Q: The target is hydroxymyristoyl-ACP dehydratase from Fastidiosibacteraceae: MINDHTRLPQIIHQSITQNEDEAQLELDIYFHRDLIFFKGHFENTPILPGIAQTDFVIAFAARFLEVDKKTIANIPQLKFSRVILPESTLKLCISKKPNLLTFRYIDKNNATYSNGKIKL

The starting nanobody is: DVQLVESGGGLVQPGGSLRLSCVASGFTVSDYWMGWVRQAPGKGLEWVSEIMLLGFTIYADSVKGRFAISRDNAKNTLYLQMNRLKPEDTAVYYCARGEDGEDGFAYAGQGTQVTVSS

Predicted structure:
């Protein structure tokens, strides 16, 4: 079967705000039904959505905030509070400080789906 | 300059195994989503497998359970272990590098031929 596999959520809108020591990225992202992570058995790999969510943060921070991926030291905090469903639209907020990335996945009502910290 | 050099292909009988290697230069393999794509005779490119930044692996349904992607950061090398090969796996296999925050591959090597036939 030919897979037109999609490995990243679709960016609908982006904005970047930068202060002296902090850059903030806000992405409106759509998790289309063909995202590969929706096709597996959830009970067998309960970490899979969380690690993918974290990997997306690193990829977008490298692209939009010029984070050098070689500086990532560890990931001291990850929380996954709500399941991200197919065809959802969420806002991904990423903040870059000199030694720290923070991120939150939230819906339009400001309910937190996931959040975490990545030490640079 | 970014270079990807695949090797390890060959002729193998159905049910056999092969291990493909991809030596990367000009970048560190662990800094990118790395993957394998293949092109069967007369067909378009098909995504096969990918290893993400944090080491998580994903596979196309057609190879899941039979193929295993891995990387060796000390050798800057990506691997694809292919087990229980089928004639449908016959293709040129390309090592590929993703680009930050983009769906798709920015670079690929020249490919290595895998032929599965009796």
């Amino acid at each position: 079967m030919i897979n037109d596999h999609t490995r990243l959520p679709q960016i609908i809108h982006q904005s970047i705000t930068q202060n002296e020591d902090e850059a903030q990225l806000e992405l409106d992202i759509y998790f289309h039904r063909d995202l590969i992570f929706f096709k597996g058995h959830f009970e067998n790999t309960p970490i899979l959505p969380g690690i993918a969510q974290t990997d997306f943060v690193i990829a977008f921070a490298a692209r939009f905030l010029e984070v050098d991926k070689k500086t990532i030291a560890n990931i001291p905090q990850l929380k996954f509070s709500r399941v991200i469903l197919p065809e959802s639209t969420l806002k991904l907020c990423i903040s870059k400080k000199p030694n720290l990335l923070t991120f939150r996945y939230i819906d339009k009502n400001n309910a937190t789906y996931s959040n975490g910290k990545i030490k640079l | 300059d970014v270079q990807l050099v695949e090797s390890g292909g060959g002729l193998v009988q159905p049910g056999g195994s092969l291990r493909l290697s991809c030596v990367a230069s000009g970048f560190t393999v662990s800094d990118y989503w790395m993957g394998w794509v293949r092109q069967a005779p007369g067909k378009g490119l098909e995504w096969v497998s990918e290893i993400m930044l944090l080491g998580f692996t994903i596979y196309a349904d057609s190879v899941k359970g039979r193929f295993a992607i891995s990387r060796d950061n000390a050798k800057n090398t990506l691997y694809l272990q292919m087990n229980r090969l089928k004639p449908e796996d016959t293709a040129v296999y390309y090592c590929a590098r993703g680009e930050d925050g983009e769906d798709g591959f920015a670079y690929a090597g020249q490919g290595t031929q895998v032929t599965v036939s009796s």

A: All structures and binding outcomes here are computed, and none has been checked by experiment.

Q: Numbering each chain sequentially, binder G101 in CDR3 hydrogen-bonds through its backbone to target R63. What does G101Q do?

A: Computed binding goes down sharply, and the mutant has no reliable placement. Glycine may allow a backbone shape, or a close approach to the target helix, that glutamine cannot.

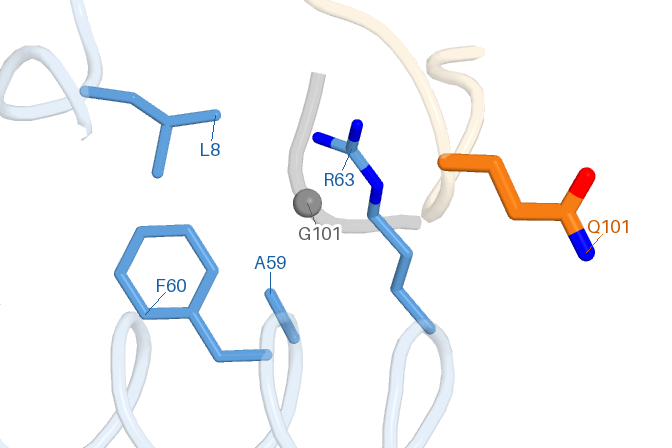
G101Q is overlaid on the parent's pose, with the old residue gray, the new one orange, and target L8, A59, F60 and R63 blue. These views use one predicted model apiece and draw its polar contacts as dashes; the discussion ignores those that don't recur across predictions.

Q: And G101K, at the same contact?

A: It is predicted to bind far more weakly, with no dependable pose. Lysine could repel target R63, but neutral glutamine also fares badly, suggesting a problem of space or backbone geometry.

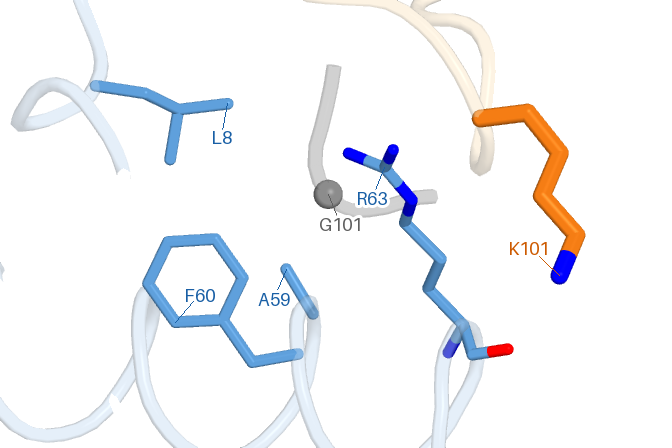
G101K is overlaid on the parent's pose near target A59, F60 and R63.

Q: Binder D100 lies against target A62, R63 and K69, forming a salt bridge with the lysine. What about D100N?

A: Predicted binding is essentially unchanged, so the parent stays. Asparagine keeps only the contact with target A62, which suggests the salt bridge adds little in this background.

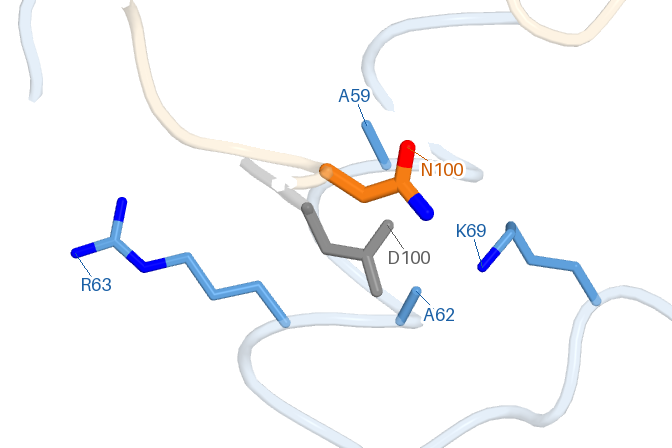
D100N is shown with target A62, R63 and K69.

Q: Binder Y32 grazes target K69, and binder E50 forms a salt bridge with target R7. How does Y32L with E50L fare?

A: The pair is expected to reduce affinity, and its pose is uncertain. Losing the charge partner of target R7 is a plausible cause, though the substitutions are not separated.

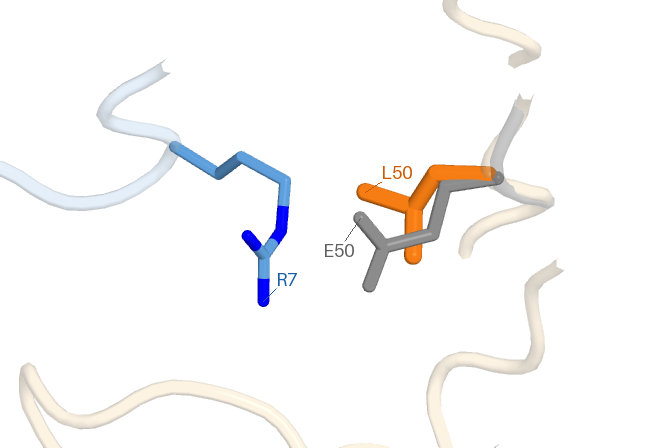
E50L is overlaid on the parent's pose beside target R7.

Q: In CDR2, binder M52 touches target F37, A52 and D55, while binder F56 touches target F37 and I51. What happens with M52F and F56L?

A: This mutant is predicted to bind more tightly and becomes the parent. Binder F52 meets target I36 and F37, and binder L56 meets target F37, I51 and A52, although binder L53 loses target K69. Relocating the aromatic ring may fit this hydrophobic patch better, but the credit belongs to the pair.

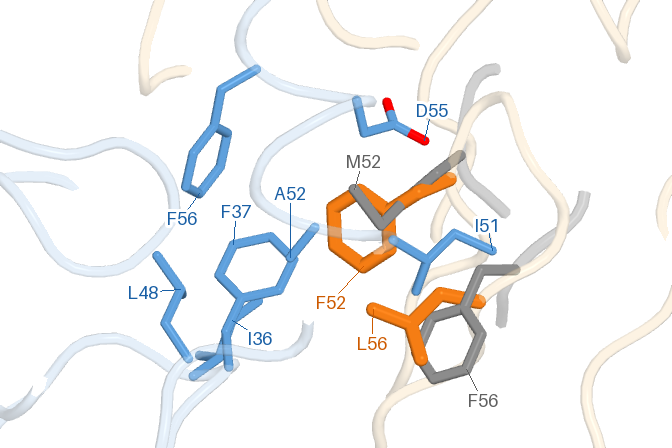
M52F and F56L are shown with target I36, F37, I51 and A52.

Q: Binder D31 has a backbone hydrogen bond to target K69 and a salt bridge to K70. Binder D103 hydrogen-bonds to the backbone of target H5, T6 and R7. What about D31Y with D103L?

A: Computed binding goes down. Binder Y31 keeps the backbone bond and rests against target K70. Binder L103 touches target H5 and L8 without the hydrogen bonds, and binder W33 and G104 lose their contacts with target R7. A looser hold on that loop probably outweighs gains elsewhere, including a salt bridge from binder D61 to target K39.

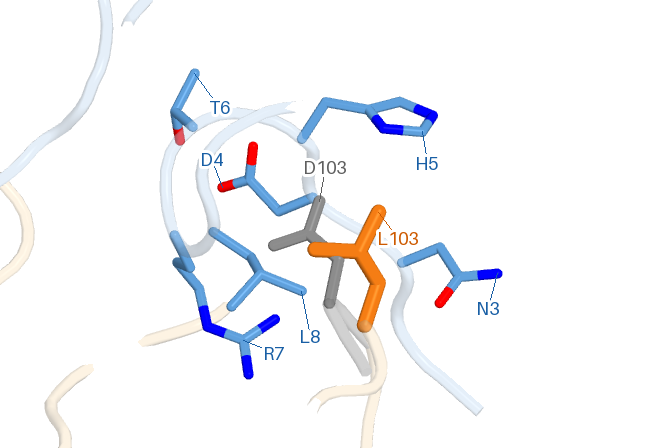
D103L is shown beside target N3 through L8.

Q: Binder L54 nestles among target I51, T54, I58 and I75, with a backbone hydrogen bond to D55. What does L54Y do?

A: It is expected to reduce affinity greatly. No trustworthy pose emerges, but the larger, rigid ring may not fit this mostly nonpolar pocket.

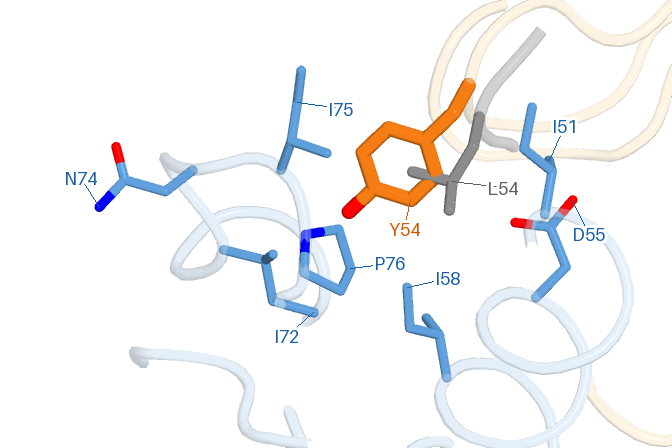
L54Y is shown with target I51, D55, I58 and I75.

Q: What if L54R goes into that pocket, along with F105Q, where the binder's phenylalanine touches target I2 and R7?

A: The mutant is predicted to bind much more weakly and cannot be placed reliably. Burying a charge among isoleucines is probably costly, and removing the phenylalanine may contribute.

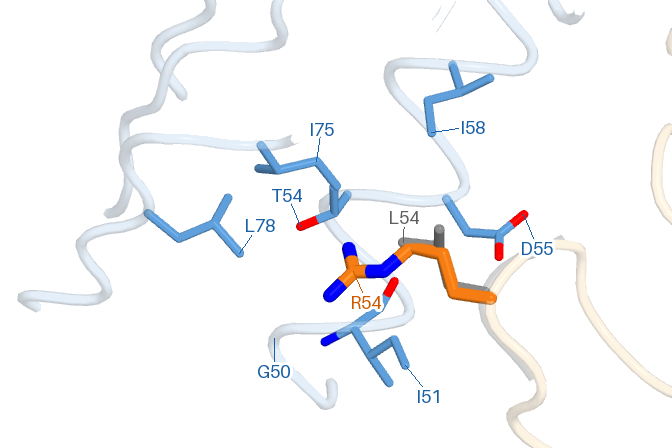
L54R is overlaid on the parent's pose among target I51, T54, I58 and I75.

Q: How about Y32W with D100Q, changing the binder's light touch on target K69 and its salt bridge to that residue?

A: Computed binding drops steeply, leaving no clear pose. Both side chains grow, so crowding near target K69 is possible, but either could be responsible.

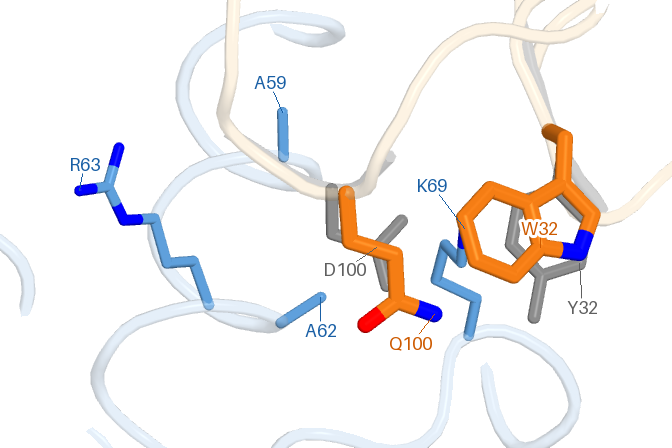
D100Q and Y32W are shown with target A62, R63 and K69.

Q: And D100N with F105L, changing that salt bridge and the binder's ring against target I2 and R7?

A: Much weaker binding is predicted, with no settled placement. D100N alone is neutral in the starting design, which points toward the loss of the ring beside target R7. The parent now differs, however, so that inference is tentative.

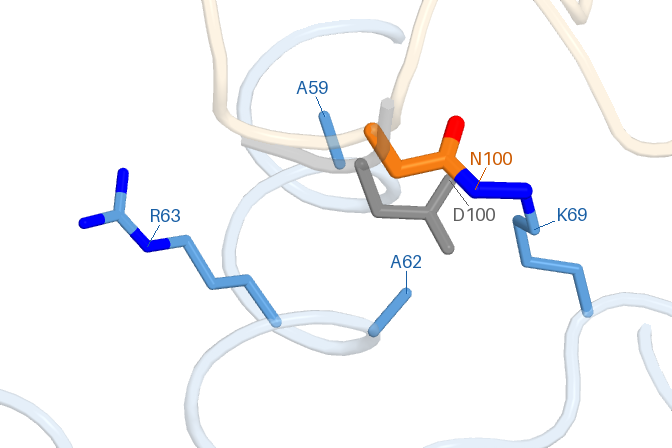
D100N is shown near target A59, A62, R63 and K69.

Q: Binder G101 and E102 both contact target R63. What comes of G101K with E102D?

A: Together they are expected to reduce affinity severely, and the contacts cannot be assigned. G101K alone does similar damage in the starting design, so it may be sufficient here.

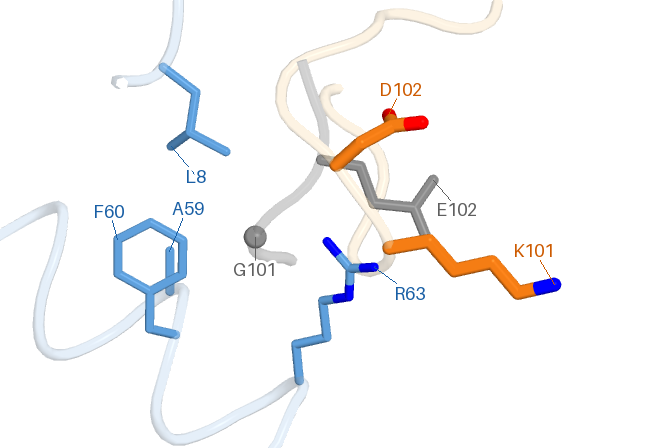
G101K and E102D are overlaid on the parent's pose near target F60 and R63.

Q: Binder I58 rests on target I36 and F37. What does I58L do?

A: Computed binding goes up, and this mutant becomes the parent. Leucine touches the same helical residues, while binder D103 comes near the like-charged target D4. Those contacts do not explain the gain, though leucine's different branching may fit better.

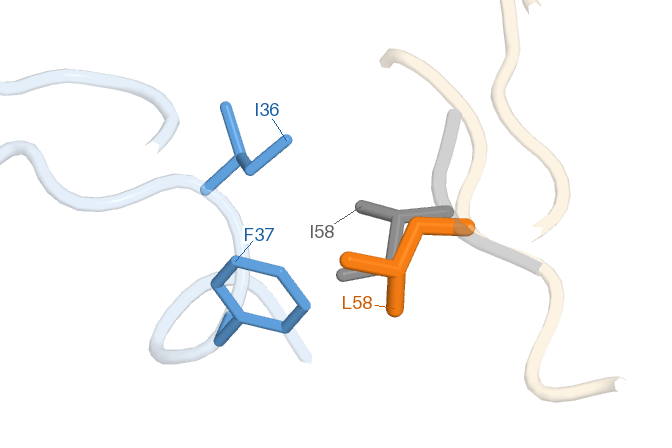
I58L is shown with target I36 and F37.

Q: In this parent, binder F52 touches target F37, and binder D100 still pairs with target K69. What about F52L with D100N?

A: It is predicted to bind far more weakly, without a credible pose. Lost aromatic packing against target F37 is a reasonable suspect, although D100N may matter more here than in the starting design.

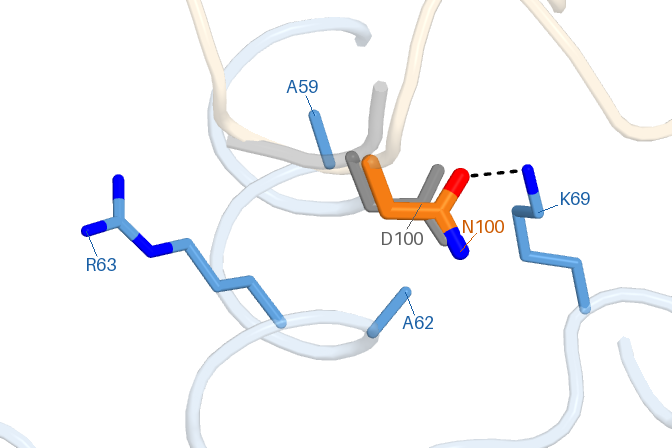
D100N is shown beside target A62, R63 and K69.

Q: Binder L56 contacts target F37 and I51, and binder G101 bonds to target R63. How does L56F with G101F fare?

A: Computed binding falls a long way, and the pose is unresolved. The starting design accommodates phenylalanine at binder position 56, so replacing the glycine seems the likelier main cause.

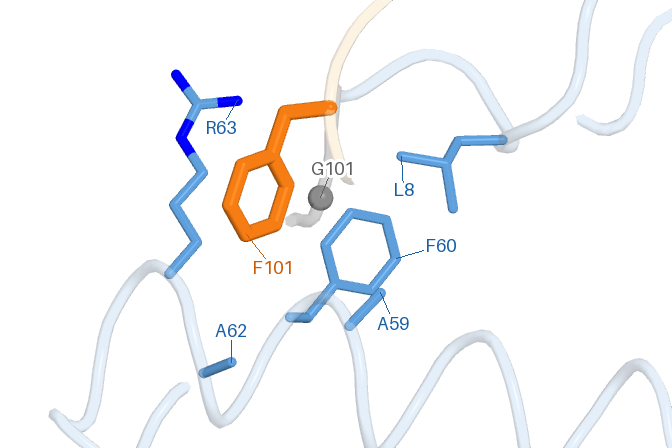
G101F is shown with target L8, A59, F60, A62 and R63.

Q: And L56I with G101F, at those same contacts?

A: This too is expected to reduce affinity greatly, with no reliable pose. Keeping binder position 56 aliphatic brings no rescue, again suggesting that the glycine matters.

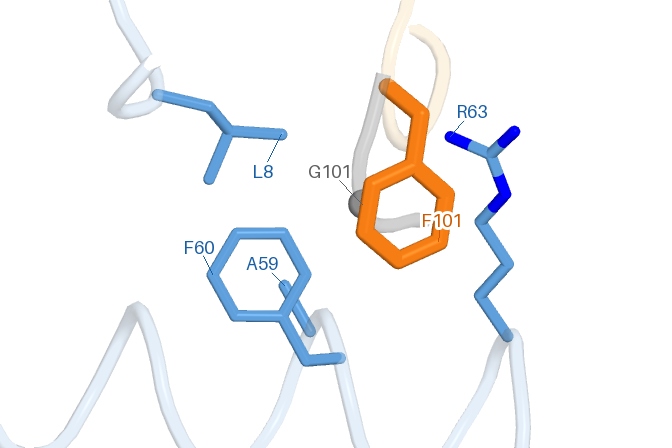
G101F is shown near target L8, A59, F60 and R63.

Q: What about L56Y alone, replacing the binder leucine against target F37 and I51?

A: The mutant is predicted to bind more weakly. Tyrosine keeps those contacts and reaches target P49. At target D55, however, binder W33 trades its hydrogen bond for simple packing, and binder L53 loses its packing. The bulkier residue may shift its neighbours, so an added contact need not help.

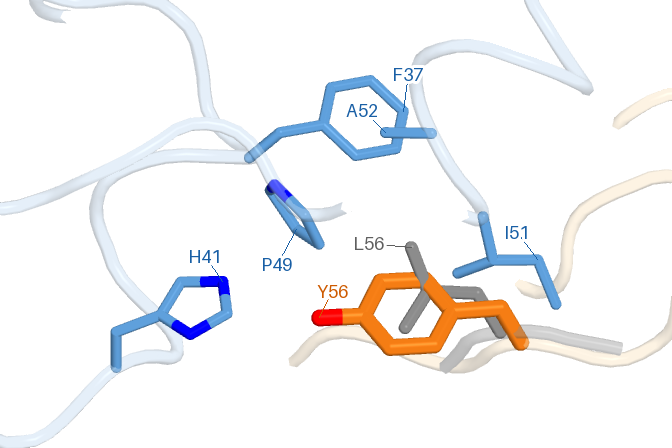
L56Y is shown with target F37, P49 and I51.

Q: Binder D31, in CDR1, has its backbone bond to target K69 and its salt bridge to K70. What does D31L do?

A: It is expected to enhance affinity and is carried forward. Leucine keeps the backbone bond and lies against both target lysines. Their long hydrocarbon stems may offer more through packing than an exposed salt bridge provides.

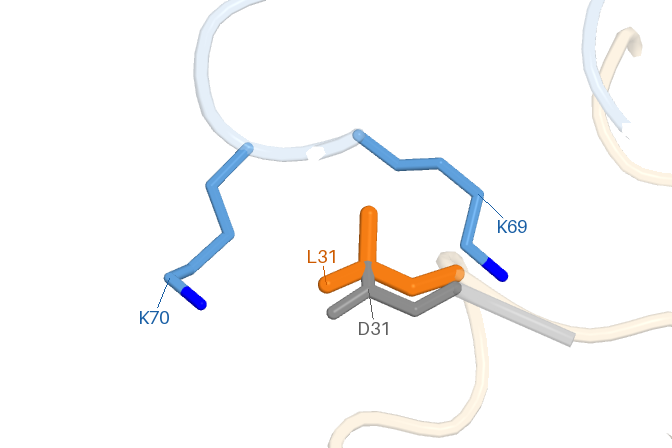
D31L is shown with target K69 and K70.

Q: Which design comes out best overall?

A: The one carrying D31L, M52F, F56L and I58L, which is predicted to bind far more tightly than the start: DVQLVESGGGLVQPGGSLRLSCVASGFTVSLYWMGWVRQAPGKGLEWVSEIFLLGLTLYADSVKGRFAISRDNAKNTLYLQMNRLKPEDTAVYYCARGEDGEDGFAYAGQGTQVTVSS

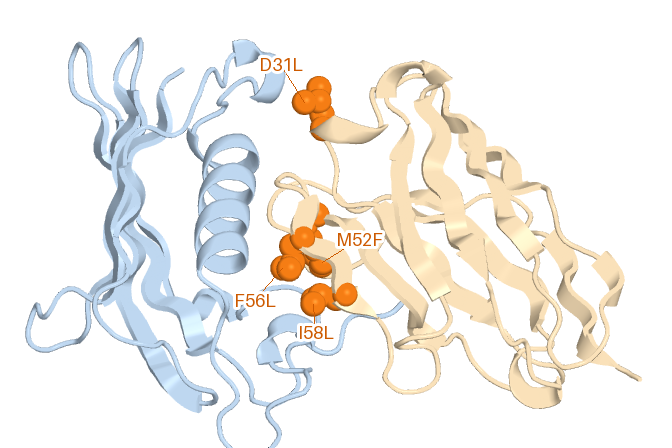
The whole complex shows the target in pale blue and the binder in pale orange, with side chains that differ from the start as orange spheres.

Q: What does this target want from a binder?

A: The predictions favor well-fitted hydrophobic side chains over target I36, F37 and I51, supplied by binder F52 together with L56, and by L58. They also favor binder L54 in the pocket lined by target I51, T54, I58 and I75, and binder L31 along target K69 and K70.

Polar contacts complete the modelled interface. Binder W33 and the backbone of L53 and L54 hydrogen-bond to target D55. The target loop around R7 is held by the binder's acidic E50 and D103, the G104 backbone and the F105 ring, though no mutant isolates their contributions. Binder position 101, beside target R63, is best left as glycine.

The predictions argue against larger residues at binder position 101, tyrosine at 54 or 56, and probably a charge at 54. Salt bridges need judging individually: binder D31 is better replaced by leucine, D100 tolerates asparagine in the starting design, and E50 is safer kept.